# Mutational analysis of a nanobody against a DUF3368 protein

The target was the DUF3368 domain-containing protein from Poribacteria bacterium.

Target sequence: MLNTTNKVADTNKLIAVADASFVIGISLCQQWDTLKVLVETLIIADKVWEEVVEEGEGRPGEKELRQATFVERHTVSNTSAVTMLMATLDKGEAETLVLATELGVTNVFIDDLRGRKVAQSLGLPAVGIAGFLLFAKKKGKIKAVRPFLLQLQQKGFRLSGRLIDAVLEEASETL

Starting nanobody, numbered sequentially along the chain: EVQLVESGGGVVQPGGSLRLSCVASRITVSRNSMAWYRQTPGNQRDWLATIYVNGATGYADSVKGRFTVSRDNAKNTVYLQMNSLRPEDTALYYCRDANYDYWGQGTLVTVSS

Backbone model:
């Protein structure tokens, strides 16, 4: 088997399912264009749309999500699985994870630590916004992660100090 | 060593139809989201359609209503049915695993006017 050219150019764009906190965070740090460049299709469950668009009129993420051509809205079929996950997670997170499983989409953008741990137990690679920013730096789409983490904190987005420290260390931006 | 082999490209008149095939090996099309892309010289690859594990589909606006993605799990094959073809559909067509950076070699579609 010759395998030299199943790859034409480094144009890898992700397909991912995201929760509301991630969408809001990208809007808060003004990195929606970076998301568009790196993500081919961003999939949003119904509860996430409700939280960001219907309940979030005038707030971060609402206009971006309404106007985005790369966003797909999908409805979860397995409502029993959502109910079971809601023992630990909020409904938006539960729908996000169930939908990822149903669609066979392995990339999950989810900020809550519990949500990320549940995603890992389902075999789904999961990152929050800090991990996405690190990925964006690695792909050369932003120069540094630290300024965006500071913006997020200044605007009230909750990031654990341990996560920030780990991301900055991996980005070689400690100081 | 995932391998994706596209076929079914060719020359067709405007308004015509073609069906592209993507035969996969070492990846199961029923358990992975699969997508179609196309590329013209000097341009980025454009996403066209995705078929998800549960059978749901998504399409780019430029091809909605004209193109249909489907699969045959027994043949481990993904299809792109292209109807009402236009000269601007002339391109090299690729299939891809949606979650991983695995691409085929492409099949050329020429819509002659």
């Amino acid at each position: 088997m010759l395998n030299t050219t199943n790859k034409v150019a480094d144009t890898n764009k992700l397909i991912a399912v995201a929760d509301a906190s991630f969408v809001i965070g990208i809007s808060l740090c003004q990195q929606w264009d970076t998301l568009k460049v790196l993500v081919e299709t961003l999939i949003i469950a119904d509860k996430v749309w409700e939280e960001v668009v219907e309940e979030g009129e005038g707030r971060p993420g609402e206009k971006e999500l309404r106007q985005a051509t790369f966003v797909e809205r999908h409805t979860v079929s397995n409502t029993s699985a959502v109910t079971m996950l809601m023992a630990t997670l909020d409904k938006g997170e539960a729908e996000t994870l169930v939908l990822a499983t149903e669609l066979g989409v392995t990339n999950v953008f989810i900020d809550d630590l519990r949500g990320r741990k549940v995603a890992q137990s389902l075999g789904l690679p999961a990152v929050g916004i800090a991990g996405f920013l690190l990925f964006a730096k690695k792909k050369g789409k932003i120069k540094a992660v630290r300024p965006f983490l500071l913006q997020l904190q200044q605007k009230g987005f909750r990031l654990s100090g341990r996560l920030i420290d780990a991301v900055l260390e991996e980005a070689s931006e400690t100081l | 060593e995932v391998q994706l082999v596209e076929s079914g490209g060719g020359v067709v008149q405007p308004g015509g139809s073609l069906r592209l095939s993507c035969v996969a090996s070492r990846i199961t099309v029923s358990r992975n989201s699969m997508a179609w892309y196309r590329q013209t010289p000097g341009n980025q690859r454009d996403w066209l359609a995705t078929i998800y594990v549960n059978g749901a589909t998504g399409y780019a606006d430029s091809v909605k209503g004209r193109f249909t993605v489907s699969r045959d799990n027994a043949k481990n094959t993904v299809y792109l049915q292209m109807n009402s073809l236009r000269p601007e559909d002339t391109a090299l067509y690729y299939c891809r695993d949606a979650n991983y950076d695995y691409w085929g070699q492409g099949t050329l579609v020429t819509v002659s006017s």

All structures and binding changes were computed rather than measured, and reflect how a predictive model rated each variant's interface.

(1) D101G, in CDR3, was predicted to diminish binding sharply relative to the starting nanobody, which served as the reference. The aspartate had rested against target K7 and N12 and formed a hydrogen bond with N12. With glycine, the nanobody could not be placed reliably, suggesting that in this sequence background the side chain helped to hold it in position.

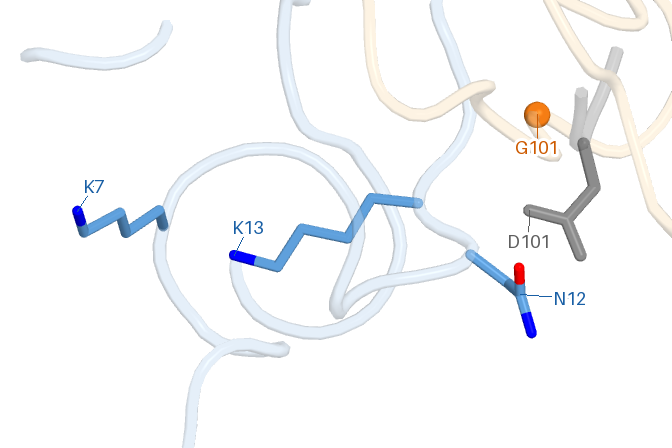
D101G beside target K7, N12 and K13, with the old side chain in gray, the new residue in orange and the target in blue. These views use one predicted model apiece and draw its polar contacts as dashes; the text follows the consensus of the predictions, so the two can differ.

(2) Y52K/N99I, spanning CDR2 and CDR3, was predicted to diminish binding greatly. The ring of binder Y52 had lain against target I43, E72, H74, L103 and V105, with a hydrogen bond to E72. Binder N99 had touched target V105 and T106 and hydrogen-bonded to G104 and T106. Lysine lacks the ring and isoleucine the amide, so either could have contributed. No dependable model of the complex emerged.

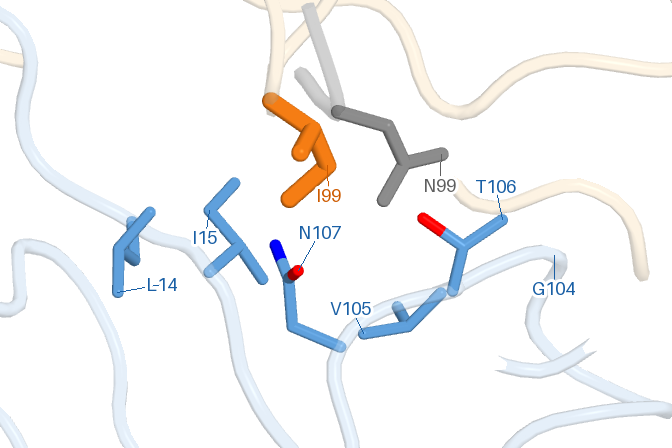
N99I from Y52K/N99I, overlaid on the reference pose near target I15, G104, V105 and T106.

(3) Predicted binding was much diminished by R96L, at the base of CDR3. The arginine had only grazed target N12 and K13, yet a shorter, uncharged leucine left the nanobody's position uncertain. Such faint contacts did not explain the size of the loss.

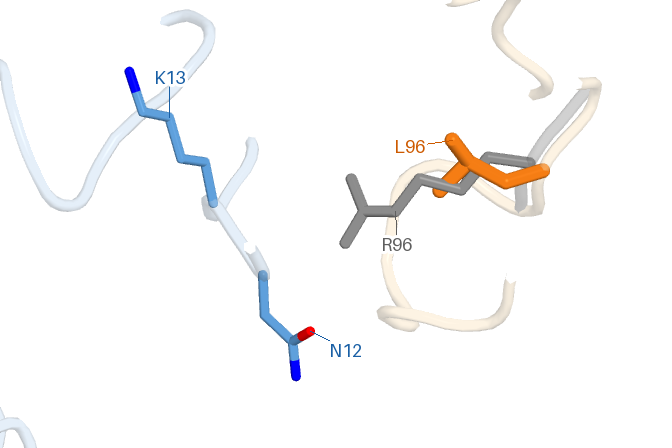
R96L on the reference pose, with target N12 and K13.

(4) V53H/Y100H, in CDR2 and CDR3, was expected to diminish binding severely. Binder V53 had nestled against target L103 and G104, sharing a backbone hydrogen bond with L103, whereas binder Y100 scarcely reached target T106. A bulky histidine may have fitted poorly where the backbones met, but the variant had no trustworthy pose and the two effects could not be separated.

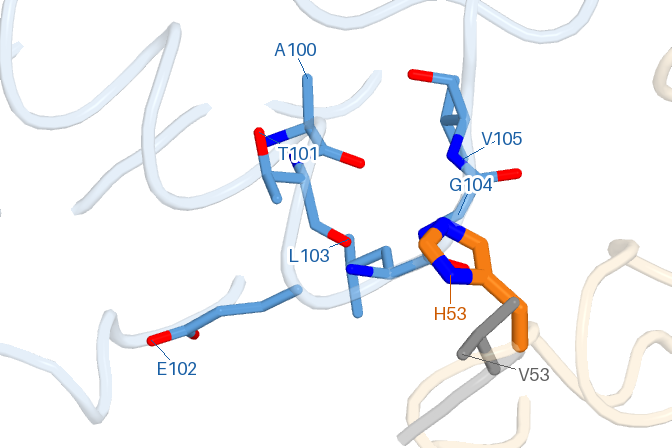
V53H superimposed on the reference pose, alongside target residues A100 to V105.

(5) N99I alone was predicted to diminish binding steeply. This CDR3 asparagine had hydrogen-bonded to the backbone of target G104 and T106, with a further bond to T106. Isoleucine is similar in size but has no polar side-chain atoms, and its complex was not confidently modelled. The target loop probably needed a partner for its exposed polar groups.

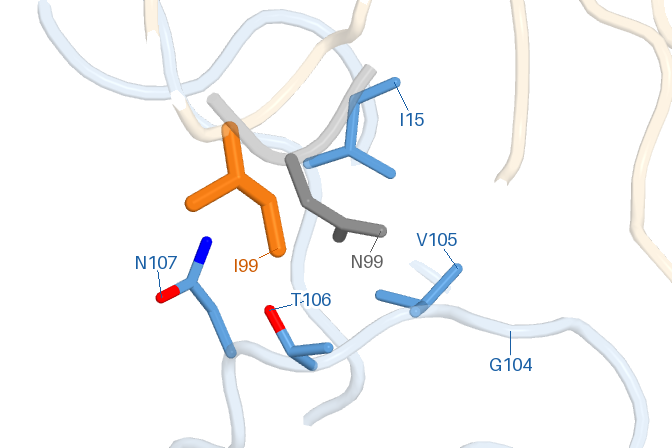
N99I on the reference pose, near target I15 and G104 to N107.

(6) In CDR2, V53E was predicted to diminish binding. Valine had packed against target L103 and G104 and bonded to L103 through its backbone, whereas glutamate found no consistent partner and the nanobody adopted a different pose. A charged group was plausibly unsuited to this close, partly nonpolar contact.

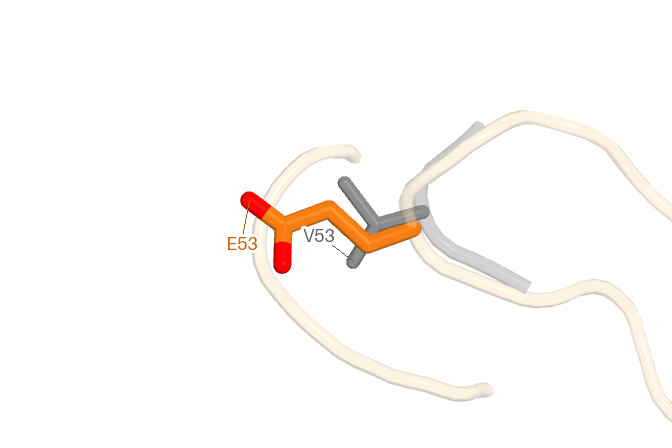
V53E with the reference binder laid onto the new pose, and no target residue near enough to draw.

(7) The CDR3 mutation R96Y greatly diminished predicted binding. Arginine's marginal contacts with target N12 and K13 gave way to a complex with no reliable arrangement. Since leucine had fared similarly, arginine's charge or reach may have mattered, although the contacts did not establish this.

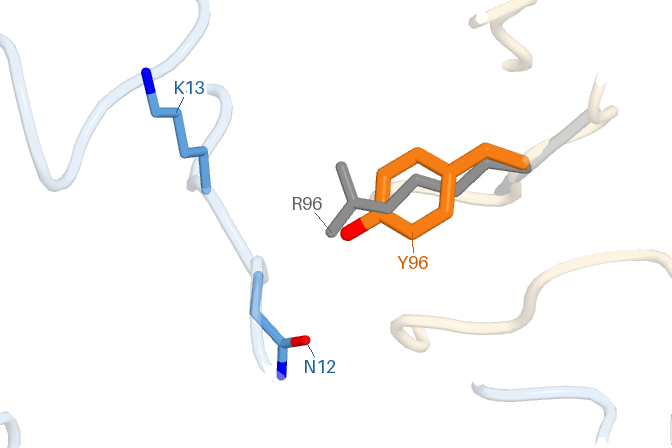
R96Y overlaid on the reference pose beside target N12 and K13.

(8) Y59N, in CDR2, left predicted binding essentially unchanged. Tyrosine and asparagine each merely brushed target E72, so the ring apparently contributed little. The mutation was not kept, and the starting nanobody remained the reference.

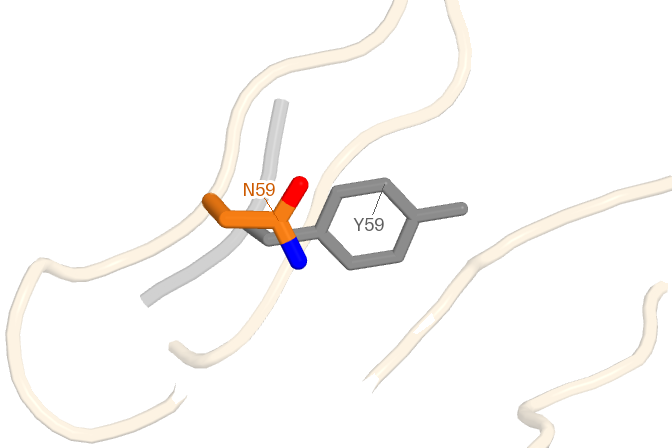
Y59N, with no target residue close enough to be shown.

(9) With D101P in CDR3, binding was predicted to diminish drastically. Proline could not reproduce the carboxylate that had lain beside target K7 and N12, and it also restricts the backbone and removes its amide hydrogen. Any of these changes might have mattered, but the pose was too uncertain to distinguish them.

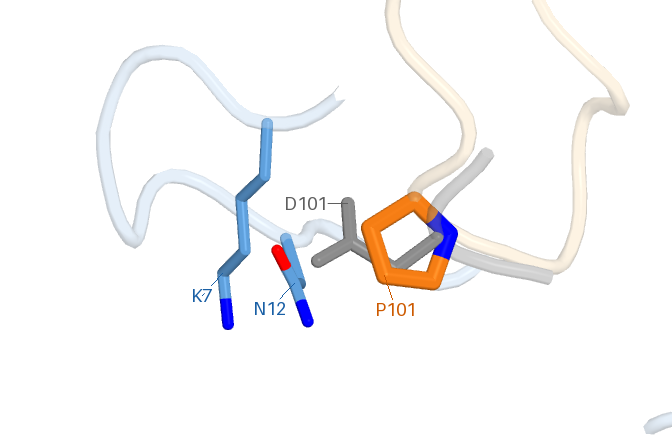
D101P on the reference pose, with target K7 and N12.

(10) N99Y, also in CDR3, was predicted to diminish binding heavily. The compact amide that had bonded to target G104 and T106 became a large ring, and no convincing placement was found. Tyrosine can form hydrogen bonds, but its hydroxyl probably lay too far from the backbone to replace those of asparagine.

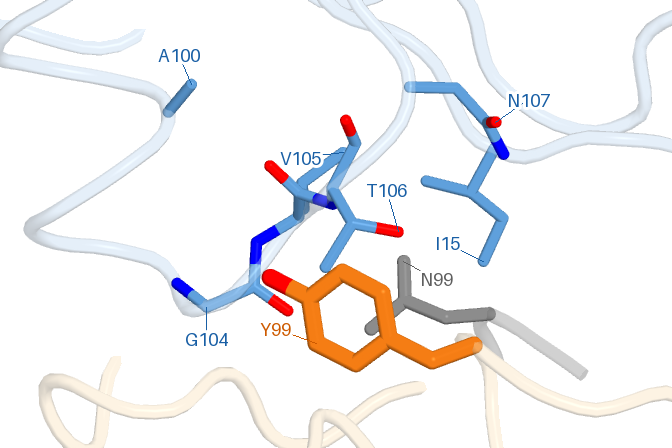
N99Y laid onto the reference pose near target I15, A100 and G104 to N107.

(11) The CDR3 pair R96Y/Y100W strongly diminished computed binding. Binder R96 had made only glancing contact with target N12 and K13, as had binder Y100 with target T106, and the variant's orientation was unresolved. Because R96Y alone had caused a large loss, little could be concluded about the tryptophan.

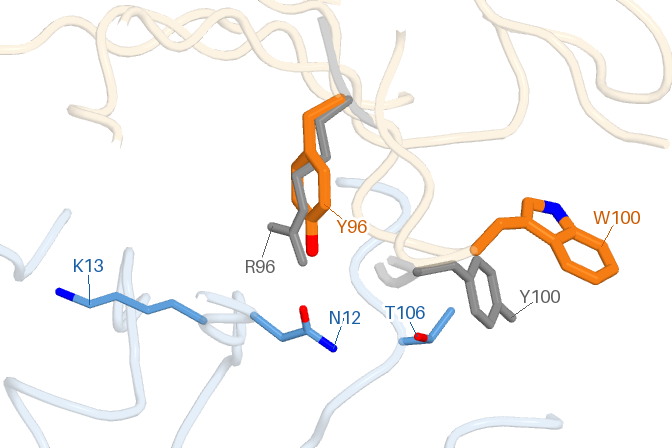
R96Y/Y100W on the reference pose, with target N12, K13 and T106.

(12) N32T/S33A, in CDR1, was predicted to boost binding greatly, and this design became the reference. Binder N32 had lacked a stable contact, while T32 lightly touched target G104. Binder S33 had hydrogen-bonded to the backbone of target L103 and G104, whereas A33 bonded to G104 through its own backbone. Binder Y52 also gained packing against target I15. Removing the serine hydroxyl may have let the backbones pair more snugly, but neither mutation was tested alone, so the gain belonged to the pair.

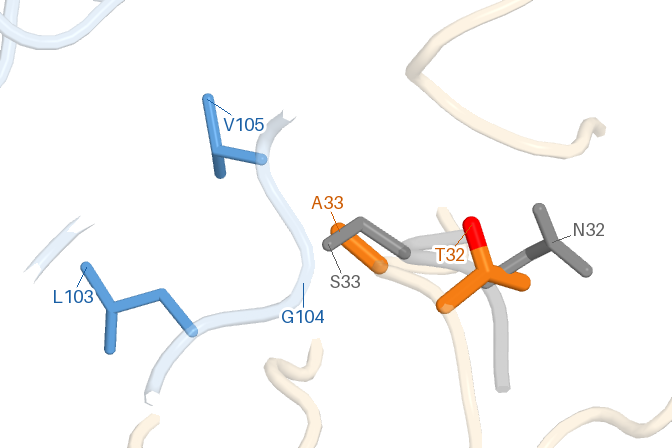
N32T/S33A beside target L103, G104 and V105.

(13) Against the new reference, N99G in CDR3 was predicted to diminish binding sharply. The asparagine had still bonded to target G104 and T106 and packed against T106, and without it the complex was poorly defined. Glycine, isoleucine and tyrosine had thus all incurred large losses, pointing to a need for the amide's particular hydrogen bonds rather than a simple limit on size.

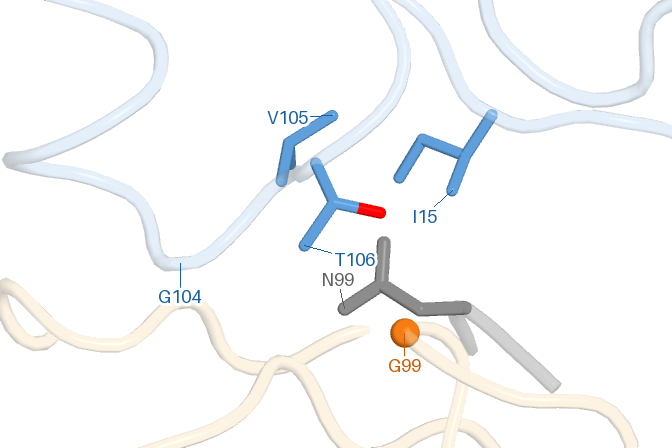
N99G overlaid on the reference pose near target I15, G104, V105 and T106.

(14) G58T, in CDR2, was predicted to boost binding and was carried into the reference. Glycine had hardly reached target E72, whereas threonine packed against it and formed a hydrogen bond. A short side chain bearing a hydroxyl seemed well suited to this acidic strand residue. The pose also shifted: binder R96 gained a hydrogen bond to the backbone of target K13, and binder N99 regained packing against target V105. The benefit may therefore have been spread across the interface.

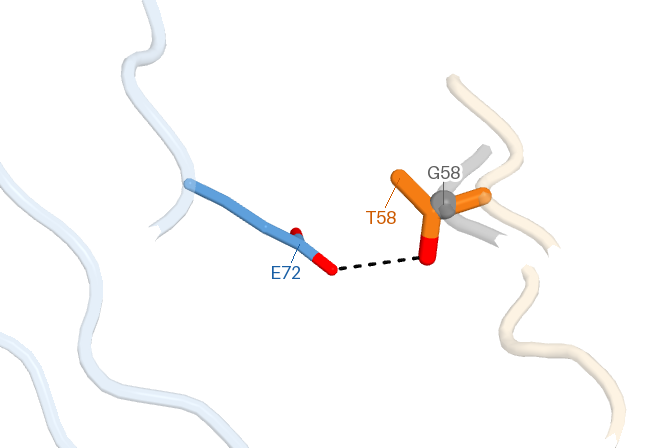
G58T beside target E72.

(15) D101G, now added to N32T/S33A/G58T, was predicted to leave binding about the same and was not retained. The CDR3 aspartate had packed against and hydrogen-bonded to target N12. Glycine kept a bond to N12 through its backbone, although binder Y52 lost its contact with target I15. The contrast with design 1 suggested that better contacts elsewhere had made the aspartate dispensable.

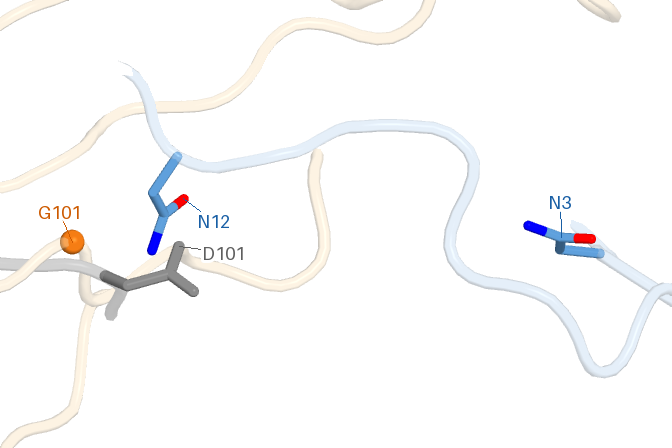
D101G near target N3 and N12.

The best design overall was design 14, carrying N32T/S33A/G58T. Its interface was confidently modelled, and its predicted binding far exceeded that of the starting nanobody.

Final sequence: EVQLVESGGGVVQPGGSLRLSCVASRITVSRTAMAWYRQTPGNQRDWLATIYVNGATTYADSVKGRFTVSRDNAKNTVYLQMNSLRPEDTALYYCRDANYDYWGQGTLVTVSS

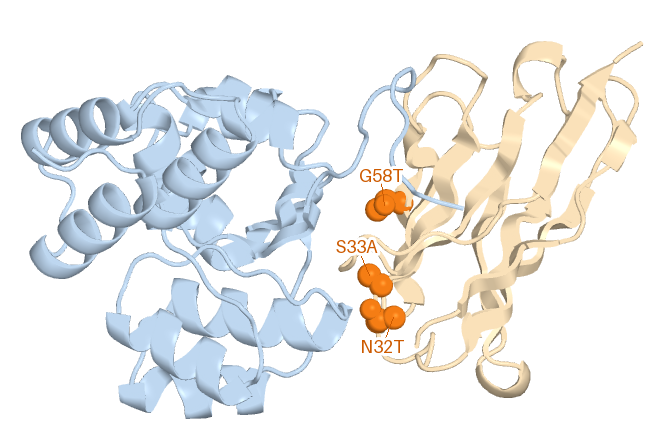
The final complex, with the target in pale blue, the binder in pale orange and side chains differing from the start as orange spheres.

The predictions favored a binder that fitted closely along the target's E102 to T106 stretch, where a helix ran into a loop. Binder A33, V53 and N54 made backbone hydrogen bonds there, and N99 supplied a compact amide. The preferred residues were alanine at 33 together with threonine at 32, a small nonpolar valine at 53, and asparagine at 99. On the neighbouring target strands, the binder's aromatic Y52 covered a patch including I15 and I43, and joined the hydroxyl-bearing T58 in bonding to target E72. Binder R96 and D101 engaged target K13 and N12, respectively. The framework contributed untested contacts, from Y37 and W47 to target E40 and from Q44 and R45 to target T11.

The predictions argued against replacing binder N99, placing glutamate at 53, or exchanging the long, basic R96 for leucine or tyrosine. Lysine at 52 and histidine at 53 were disfavored only as parts of pairs. Position 59 tolerated asparagine, while aspartate remained the safer choice at 101, where proline was costly and glycine was tolerated only after other mutations had boosted predicted binding.